# Minibinder against the DUF4252 domain-containing protein from Fulvivirga

The most distinctive residue of this site is an aspartate on a target strand, one of the few charges on a face made largely of phenylalanine, methionine, leucine and isoleucine. A binder here has to cover a broad greasy surface and still give that acid a suitable partner. All structures here are computed models, and every effect on binding is a model's estimate from the predicted interface, not a measurement.

Target sequence: MRTLIIAICLFICYQGYTQSETTKKYSKRYEGAFTLFFYNNTLKMLNQENNAEFEALIRDIDKMKFMRINKKENKISDSDYKVMEADYLKEKFEEMMTMRHEGMNVKVLIQEDDGITTGLVLLMNDPESLSILDIKGAVPLNQLANLISKVQNIN

Starting binder, 78 residues: SKMMEWITLIAEIKVLLIQATIAALTNPKIREKASIIAVEAARLLRKVAKEGVENLEENKKEYEEIREKFKEEVKKAQ

Backbone model:
């Protein structure tokens, strides 16, 4: 019993910087949804012009997954959205902000470990679709803010 | 190829969305404007994902307009 529990914990830890378990759950539930997944090597390959802003941001991003779930095709209700948000909160994501413009909401969820941001999830909700952008990487918010400050100084 | 350009554009819009979101989280001076820009980027991301390689040049232009708007708002807040 104890050996099996330790082995399960090691498997979880060994899989480290994978997508959040909640994102995996909804990816399995909605396998037909449009999905794009980028690992760090893919992100670096896309930086063909050596854009310093892009390179600085992606340096510490392990992976980015985008999925778009059509509400009509999947019969997504407001309660389904609320359950999805609740599932992220159970995984220790915290809602930091909701951004609203012209009928779309972008809800910002952040997961931290020891003061370091380990996950950033954007839930994008409008009448037609529900989308998830799941970003994994160990980048403190102050380092990302520093990247934005560096952009300010480029002419 | 058109497919590679589309994949690249998707990645670039994702990066812009992240940057605008972080700006809205961390900089009270531009929070409202950065939030609007983040939502615009999110809308474009979903549009480009749906359209694939169709309207790619128009979608690239829209990306550049949003990106320049973000840069201007960040510069004004200095």
């Amino acid at each position: 019993m104890r050996t099996l529990i330790i082995a399960i914990c090691l498997f979880i830890c060994y899989q480290g910087y994978t997508q959040s378990e909640t994102t995996k759950k909804y990816s399995k539930r909605y396998e037909g949804a449009f999905t794009l997944f980028f690992y760090n090597n893919t992100l670096k390959m896309l930086n063909q012009e050596n854009n310093a802003e892009f390179e600085a941001l992606i340096r510490d991003i392990d992976k980015m997954k985008f999925m778009r779930i059509n509400k009509k095709e999947n019969k997504i209700s407001d309660s389904d959205y609320k359950v999805m948000e609740a599932d992220y909160l159970k995984e220790k994501f915290e809602e930091m902000m909701t951004m609203r413009h012209e009928g779309m909401n972008v809800k910002v969820l952040i997961q931290e470990d020891d003061g370091i941001t380990t996950g950033l999830v954007l839930l994008m909700n409008d009448p037609e679709s529900l989308s998830i952008l799941d970003i994994k990487g160990a980048v403190p918010l102050n380092q990302l803010a520093n990247l934005i400050s560096k952009v300010q100084n480029i002419n | 190829s058109k497919m590679m350009e589309w994949i690249t554009l998707i990645a670039e819009i994702k990066v812009l969305l992240i940057q605008a979101t972080i700006a809205a989280l961390t900089n009270p001076k531009i929070r409202e404007k950065a939030s609007i820009i983040a939502v615009e980027a999110a809308r474009l991301l979903r549009k480009v994902a749906k359209e694939g390689v169709e309207n790619l040049e128009e979608n690239k232009k829209e990306y550049e307009e949003i990106r320049e708007k973000f840069k201007e708002e960040v510069k004004k807040a200095q």

The aspartate is target D126. In the starting model, binder helix 1 lay over target strand residues such as F38, F66 and L133 and reached the target helix residues A145 and I148. Helix 2 covered M99, H101, M104 and D126, with binder R46 forming a salt bridge to D126. Helix 3 made fewer contacts, near target E53 and Q152. Below, "the parent" is the best design so far.

## A42→P + R43→N

The variant with A42→P and R43→N was predicted to bind far worse than the parent, which was kept. Both positions are in helix 2. A42 had touched target M124, while the R43 side chain hydrogen-bonded to the backbone of target H101 and E102. The variant's placement was too uncertain to read new contacts. Proline tends to disrupt the middle of a helix, which may have contributed.

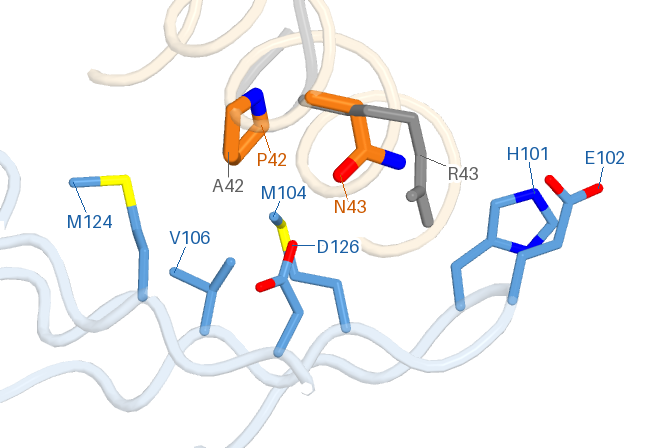
Close-up of A42→P + R43→N laid onto the parent's pose, with old side chains gray, new ones orange and target residues H101, E102, M104, V106, M124 and D126 blue. The close-ups each come from a single predicted structure, whose polar contacts are dashed; only those that persist from model to model count as bonds in the text.

## R46→I + K71→D

Combining R46→I in helix 2 with K71→D in helix 3 was predicted to impair binding. The parent stayed in place. R46 had paired with target D126, hydrogen-bonded to S129 and lain against F66, M104 and S131; K71 had no steady contact. The new pose was not reliable, but isoleucine cannot answer an acid with charge or a hydrogen bond, a likely part of the loss.

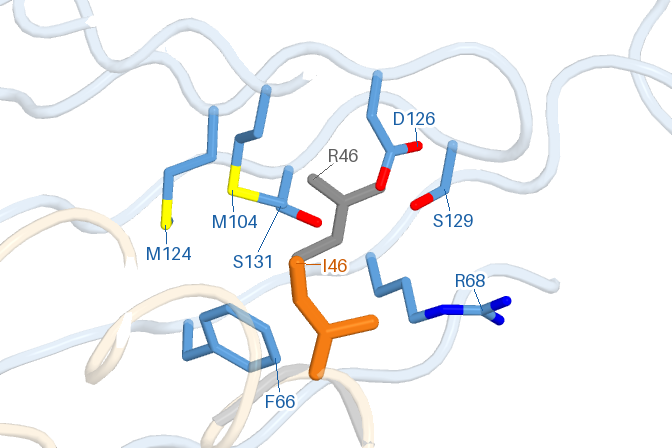
Close-up of R46→I laid onto the parent's pose, with target residues F66, R68, M104, M124, D126, S129 and S131.

## S35→D + E40→S

With S35→D and E40→S, both in helix 2, the variant was predicted to bind far worse, and neither mutation was carried forward. S35 had sat against target M99, and E40 had only a marginal contact with H101. No dependable new contacts could be read. A plausible factor is the negative charge that S35→D placed beside nonpolar M99.

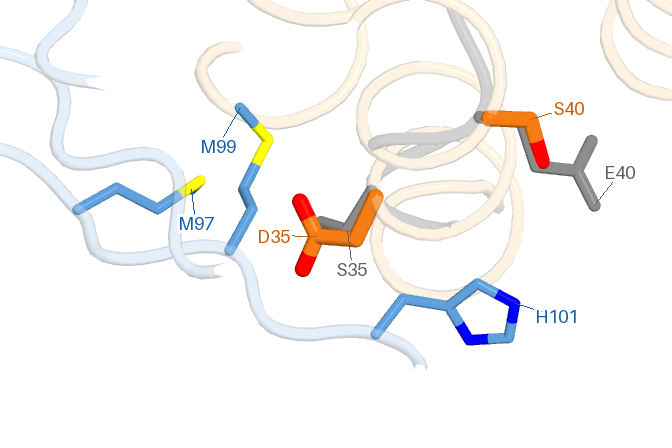
Close-up of S35→D + E40→S laid onto the parent's pose, with target residues M97, M99 and H101.

## V39→I + R46→N

The pair V39→I and R46→N, in helix 2, was predicted to bind far better and became the new parent. I39 kept its contacts with target M99, H101 and M104 and exchanged R100 for V106. N46 gave up the salt bridge but hydrogen-bonded to D126, S129 and S131, and also touched R68. Elsewhere, K50 gained a salt bridge with target E128. Asparagine's small polar side chain probably suits this acid-and-serine patch, though the two mutations were not tested apart.

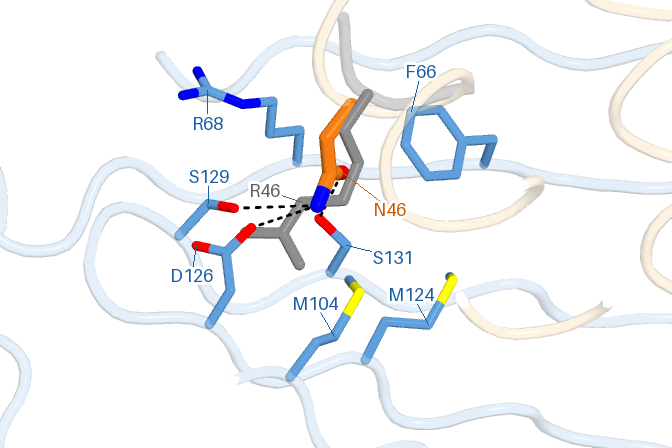
Close-up of R46→N, with target residues F66, R68, M104, M124, D126, S129 and S131.

## A11→G + L25→M

A11→G and L25→M, both in helix 1, were together predicted to improve binding, and this variant became the parent. G11 kept only slight contact with target F38 and L46. M25 held on to M97 and V108, losing M96 and gaining I110. Methionine is still nonpolar and so fits these neighbors, but the contacts do not clearly account for the gain.

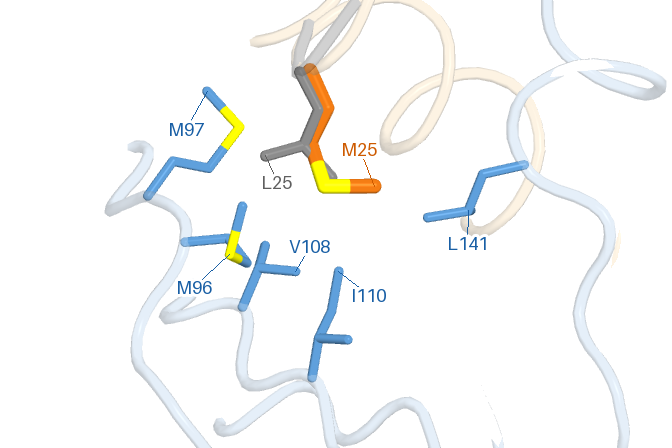
Close-up of L25→M, with target residues M96, M97, V108, I110 and L141.

## M3→E + K50→R

The variant carrying M3→E in helix 1 and K50→R in helix 2 was predicted to bind far worse, so the parent was unchanged. M3 had no steady target contact. K50 had formed a salt bridge with target E128 and touched R68. Arginine keeps the positive charge, and the new pose was unreliable, so the contacts leave this large drop unexplained.

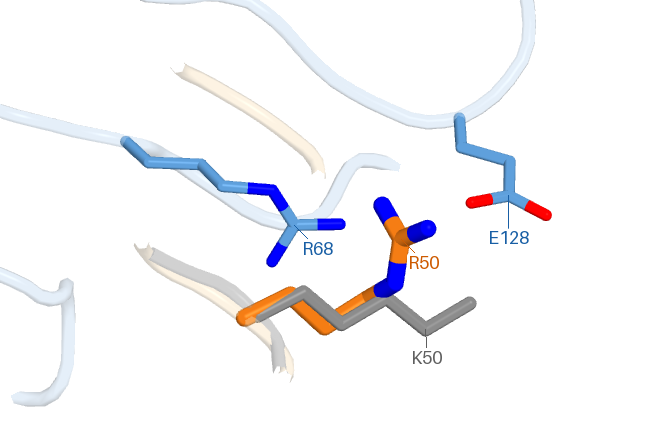
Close-up of K50→R laid onto the parent's pose, with target residues R68 and E128.

## V15→I + R43→D

V15→I in helix 1 plus R43→D in helix 2 was predicted to impair binding severely, and the parent was retained. V15 had rested against target F54 and L57, and R43 had hydrogen-bonded to the backbone of H101 and E102. The variant had no pose firm enough to compare. Putting an aspartate near target E102 would be expected to bring like charges together, one possible reason for the loss.

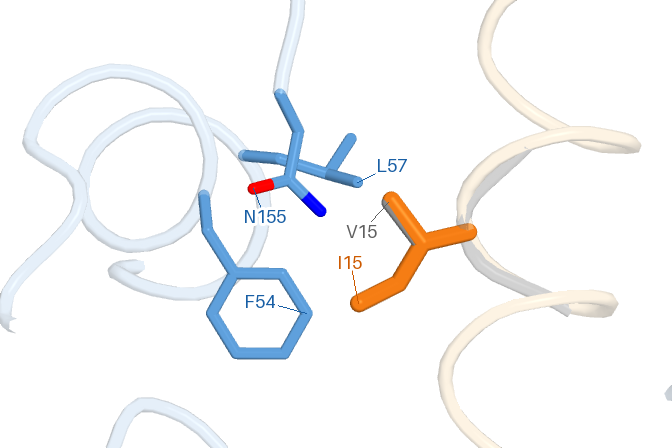
Close-up of V15→I laid onto the parent's pose, with target residues F54, L57 and N155.

## T26→L + L45→M

For T26→L in helix 1 with L45→M in helix 2, predicted binding was far worse. The parent remained the reference. T26 had sat against target A145, and L26 retained only a faint contact there. M45 kept F66 and added M124. Leucine's extra bulk may fit poorly at position 26, but the listed contacts do not explain so large a loss.

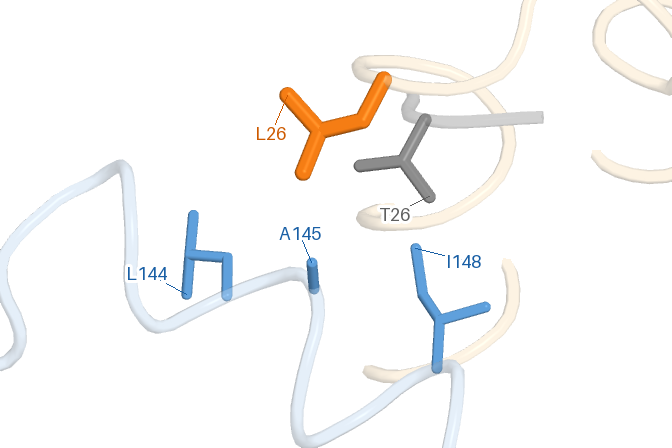
Close-up of T26→L, with target residues L144, A145 and I148.

## A38→L + A42→G

A38→L and A42→G, both in helix 2, gave a variant predicted to bind far worse, and the parent was kept. L38 still met target M99, but G42 nearly lost the contacts A42 had made with M104 and M124. Nearby, T21 lost M99 and M25 lost V108. Glycine has no side chain to cover the two methionines, which may explain part of the result.

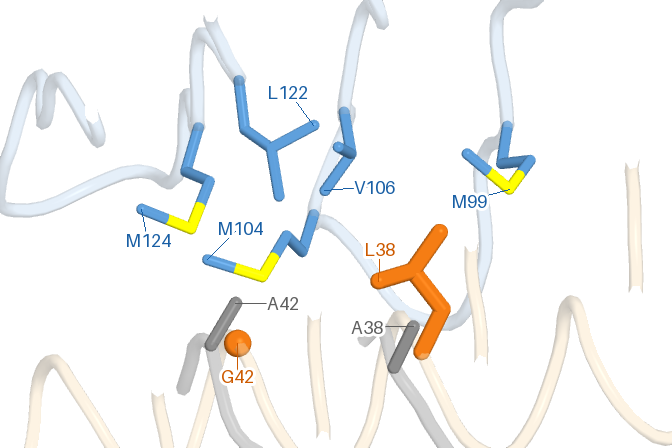
Close-up of A38→L + A42→G, with target residues M99, M104, V106, L122 and M124.

## N46→Q + F70→W

N46→Q in helix 2 and F70→W in helix 3 were jointly predicted to make binding far worse, leaving the parent as it was. Q46 kept a hydrogen bond to target S131 and touched M104, but lost its hydrogen bond to D126 and its contact with R68. W70 lost I154, gaining only weak contact with E53 and I148. The longer glutamine seems less suited to D126, though F70→W may share the blame.

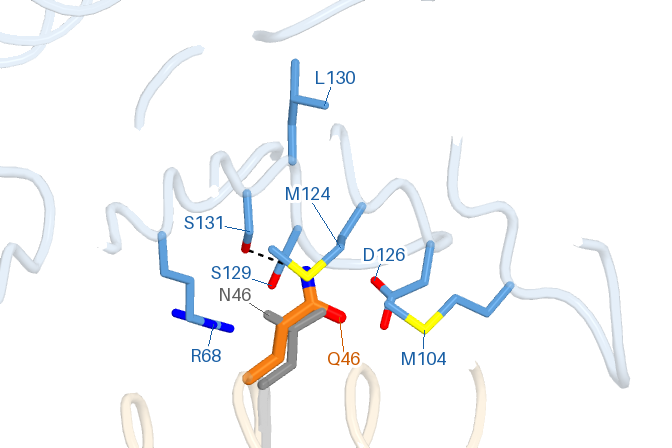
Close-up of N46→Q, with target residues R68, M104, M124, D126, S129, L130 and S131.

## I7→G + T26→W

I7→G and T26→W, both in helix 1, were predicted to weaken binding greatly, and the parent carried on. I7 had touched target F38 and T26 had touched A145; neither replacement made a steady contact. The whole pose moved, and K14 and L17 both lost L133. Removing a nonpolar side chain at 7 and adding a large aromatic one at 26 could each have contributed.

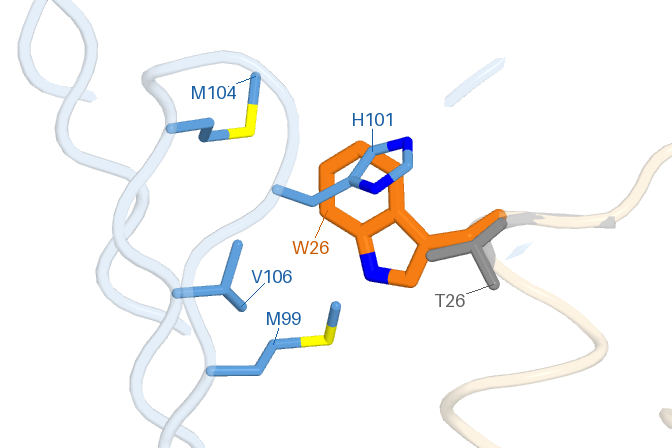
Close-up of T26→W with the old binder laid onto the new pose, showing target residues M99, H101, M104 and V106.

## R43→H + V74→F

Predicted binding fell far below the parent's with R43→H in helix 2 and V74→F in helix 3, so neither was adopted. H43 touched target M104 but lost the hydrogen bonds to the backbone of H101 and E102. F74 lost all of V74's contacts, with S149, K150, V151 and I154, and the binder shifted. The larger phenylalanine may not fit where valine had, though the two effects cannot be separated.

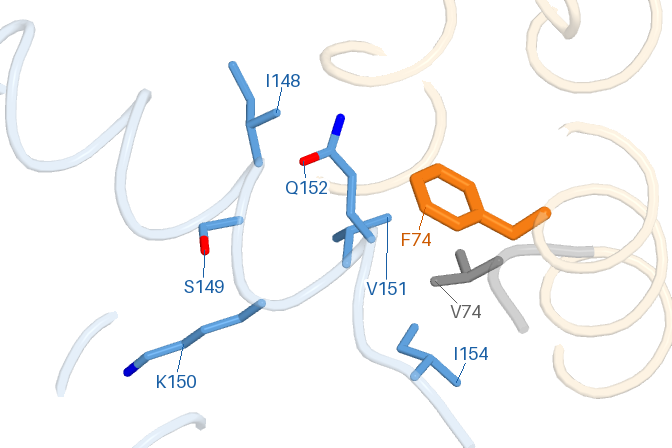
Close-up of V74→F, with target residues I148, S149, K150, V151, Q152 and I154.

## K14→I + V74→I

K14→I in helix 1 and V74→I in helix 3 were together predicted to improve binding, making this variant the new parent. I14 gave up a hydrogen bond to the backbone of target L36, but kept M64, F66 and L133 and added F38. I74 kept all of V74's contacts and gained I148. More nonpolar surface against nonpolar neighbors is a reasonable explanation, with credit shared between the mutations.

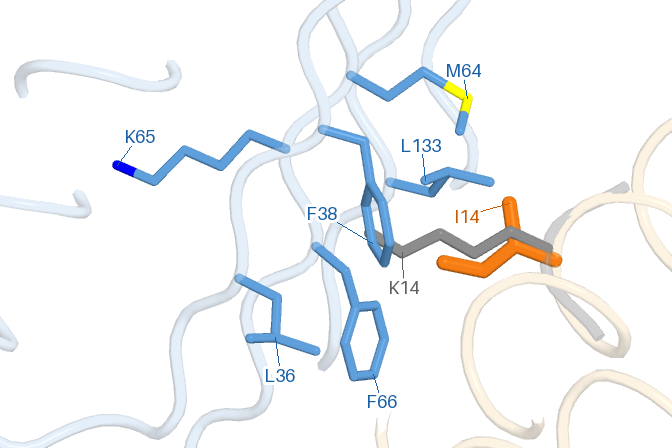
Close-up of K14→I, with target residues L36, F38, M64, K65, F66 and L133.

## T21→A + K50→E

T21→A in helix 1 with K50→E in helix 2 was predicted to bind about as well as the parent, which was retained. A21 barely reached target M99 and V108, which T21 had covered. E50 exchanged the salt bridge with E128 for one with R68, while sitting near E128's like charge. That trade of charge pairs may have roughly balanced out.

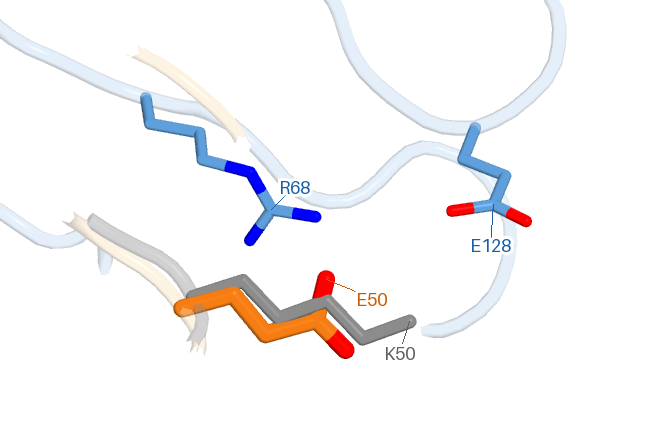
Close-up of K50→E, with target residues R68 and E128.

## I18→L + A23→V

I18→L and A23→V, both in helix 1, left predicted binding essentially unchanged, and the parent was not replaced. L18 kept target L57, L133 and I135, and V23 still made only slight contact with I148. Both swaps exchange one nonpolar side chain for another, consistent with the small effect.

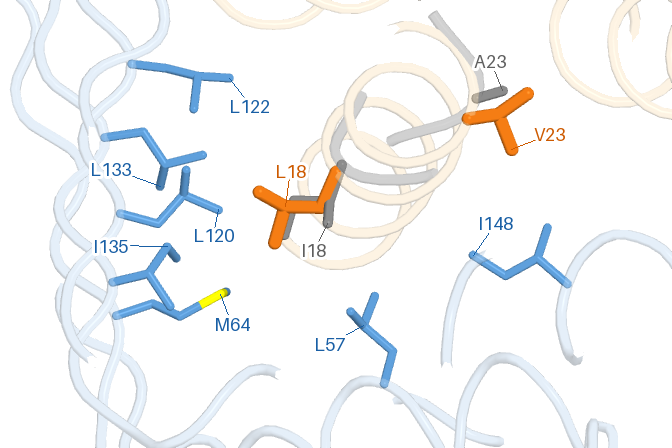
Close-up of I18→L + A23→V, with target residues L57, M64, L120, L122, L133, I135 and I148.

## I14→K + I22→T

The helix 1 pair I14→K and I22→T was predicted to bind far worse, and the parent held its place. K14 regained the hydrogen bond to the backbone of target L36 but lost F38. T22 kept L144 and I148 but lost L141 and A145. Both changes put more polar side chains among nonpolar target residues, a likely cause, though their shares are unknown.

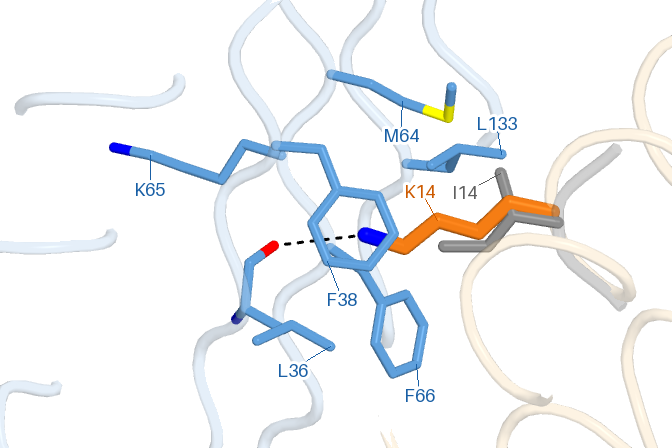
Close-up of I14→K, with target residues L36, F38, M64, K65, F66 and L133.

## I14→A + R43→Y

I14→A in helix 1 plus R43→Y in helix 2 was predicted to bind about equally well, so the parent stayed. A14 kept target M64 and L133 but lost F38 and F66. Y43 hydrogen-bonded to the backbone of E102 and M104 and touched D126. The new tyrosine contacts may have offset the smaller side chain at 14.

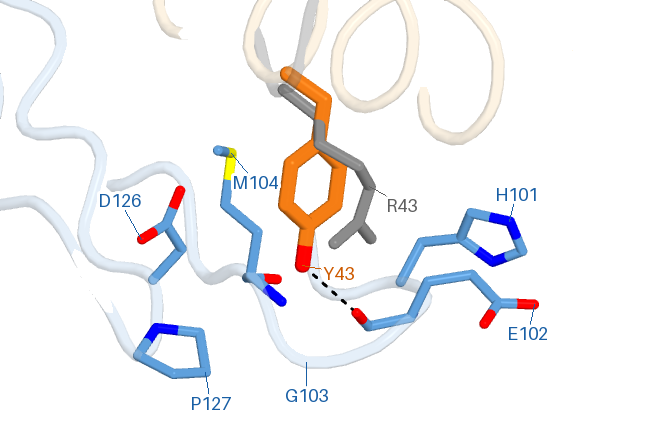
Close-up of R43→Y, with target residues H101, E102, G103, M104, D126 and P127.

## V15→M + R67→K

V15→M in helix 1 and R67→K in helix 3 brought no clear change in predicted binding, and neither was carried forward. M15 kept target F54 and added I58 and M64. K67 lost R67's hydrogen bond to the backbone of N155. Added nonpolar contact at one end may have compensated for lost polar contact at the other.

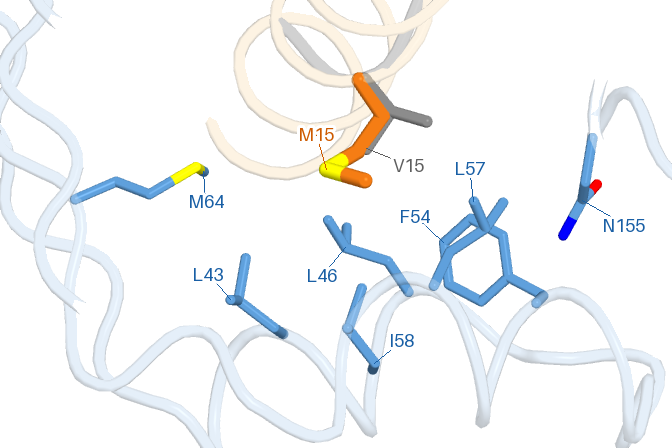
Close-up of V15→M, with target residues L43, L46, F54, L57, I58, M64 and N155.

## The best design

The best design was the K14→I + V74→I variant, which also carries V39→I, R46→N, A11→G and L25→M. It was predicted to bind far better than the starting binder.

Final sequence: SKMMEWITLIGEIIVLLIQATIAAMTNPKIREKASIIAIEAARLLNKVAKEGVENLEENKKEYEEIREKFKEEIKKAQ

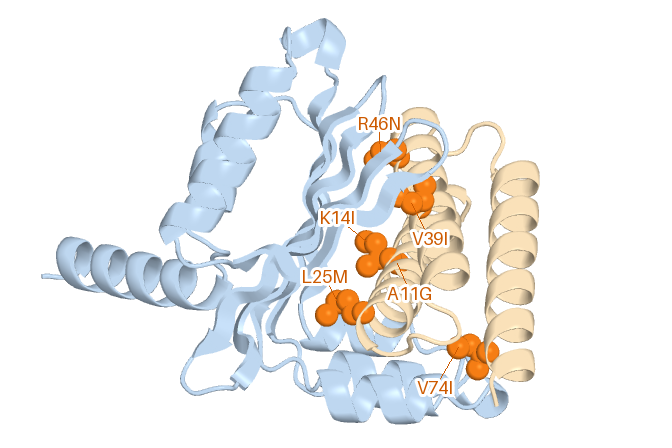
The whole final complex, with the target pale blue, the binder pale orange and the side chains that differ from the start shown as orange spheres.

## What this target wants from a binder

The predictions favor a nonpolar helix 1 over the target's strands and C-terminal helix. Isoleucine at 14 suits F38, M64, F66 and L133, although alanine was tolerated alongside R43→Y. Isoleucine at 22 covers L141, L144, A145 and I148. Position 18 accepted isoleucine or leucine, and the modest threonine at 26 is the safer choice, since both larger replacements came in variants that fared far worse.

In helix 2, the predictions favor asparagine at 46, where it can hydrogen-bond to D126 and S131; isoleucine and glutamine there both accompanied losses. Position 43 needs a side chain that can hydrogen-bond to the backbone around E102: arginine did this, and tyrosine was tolerated, while asparagine, aspartate and histidine appeared only in much weaker variants. Alanine at 42 is best left alone, as proline and glycine both came with large losses. In helix 3, isoleucine at 74 suits the I148 to I154 stretch better than phenylalanine appears to.

The main things to avoid are added charge beside M99, polar side chains in the greasy patches, and helix-disrupting or oversized replacements at close contacts. Because the mutations were tested in pairs, these remain leanings for single positions, not settled rules.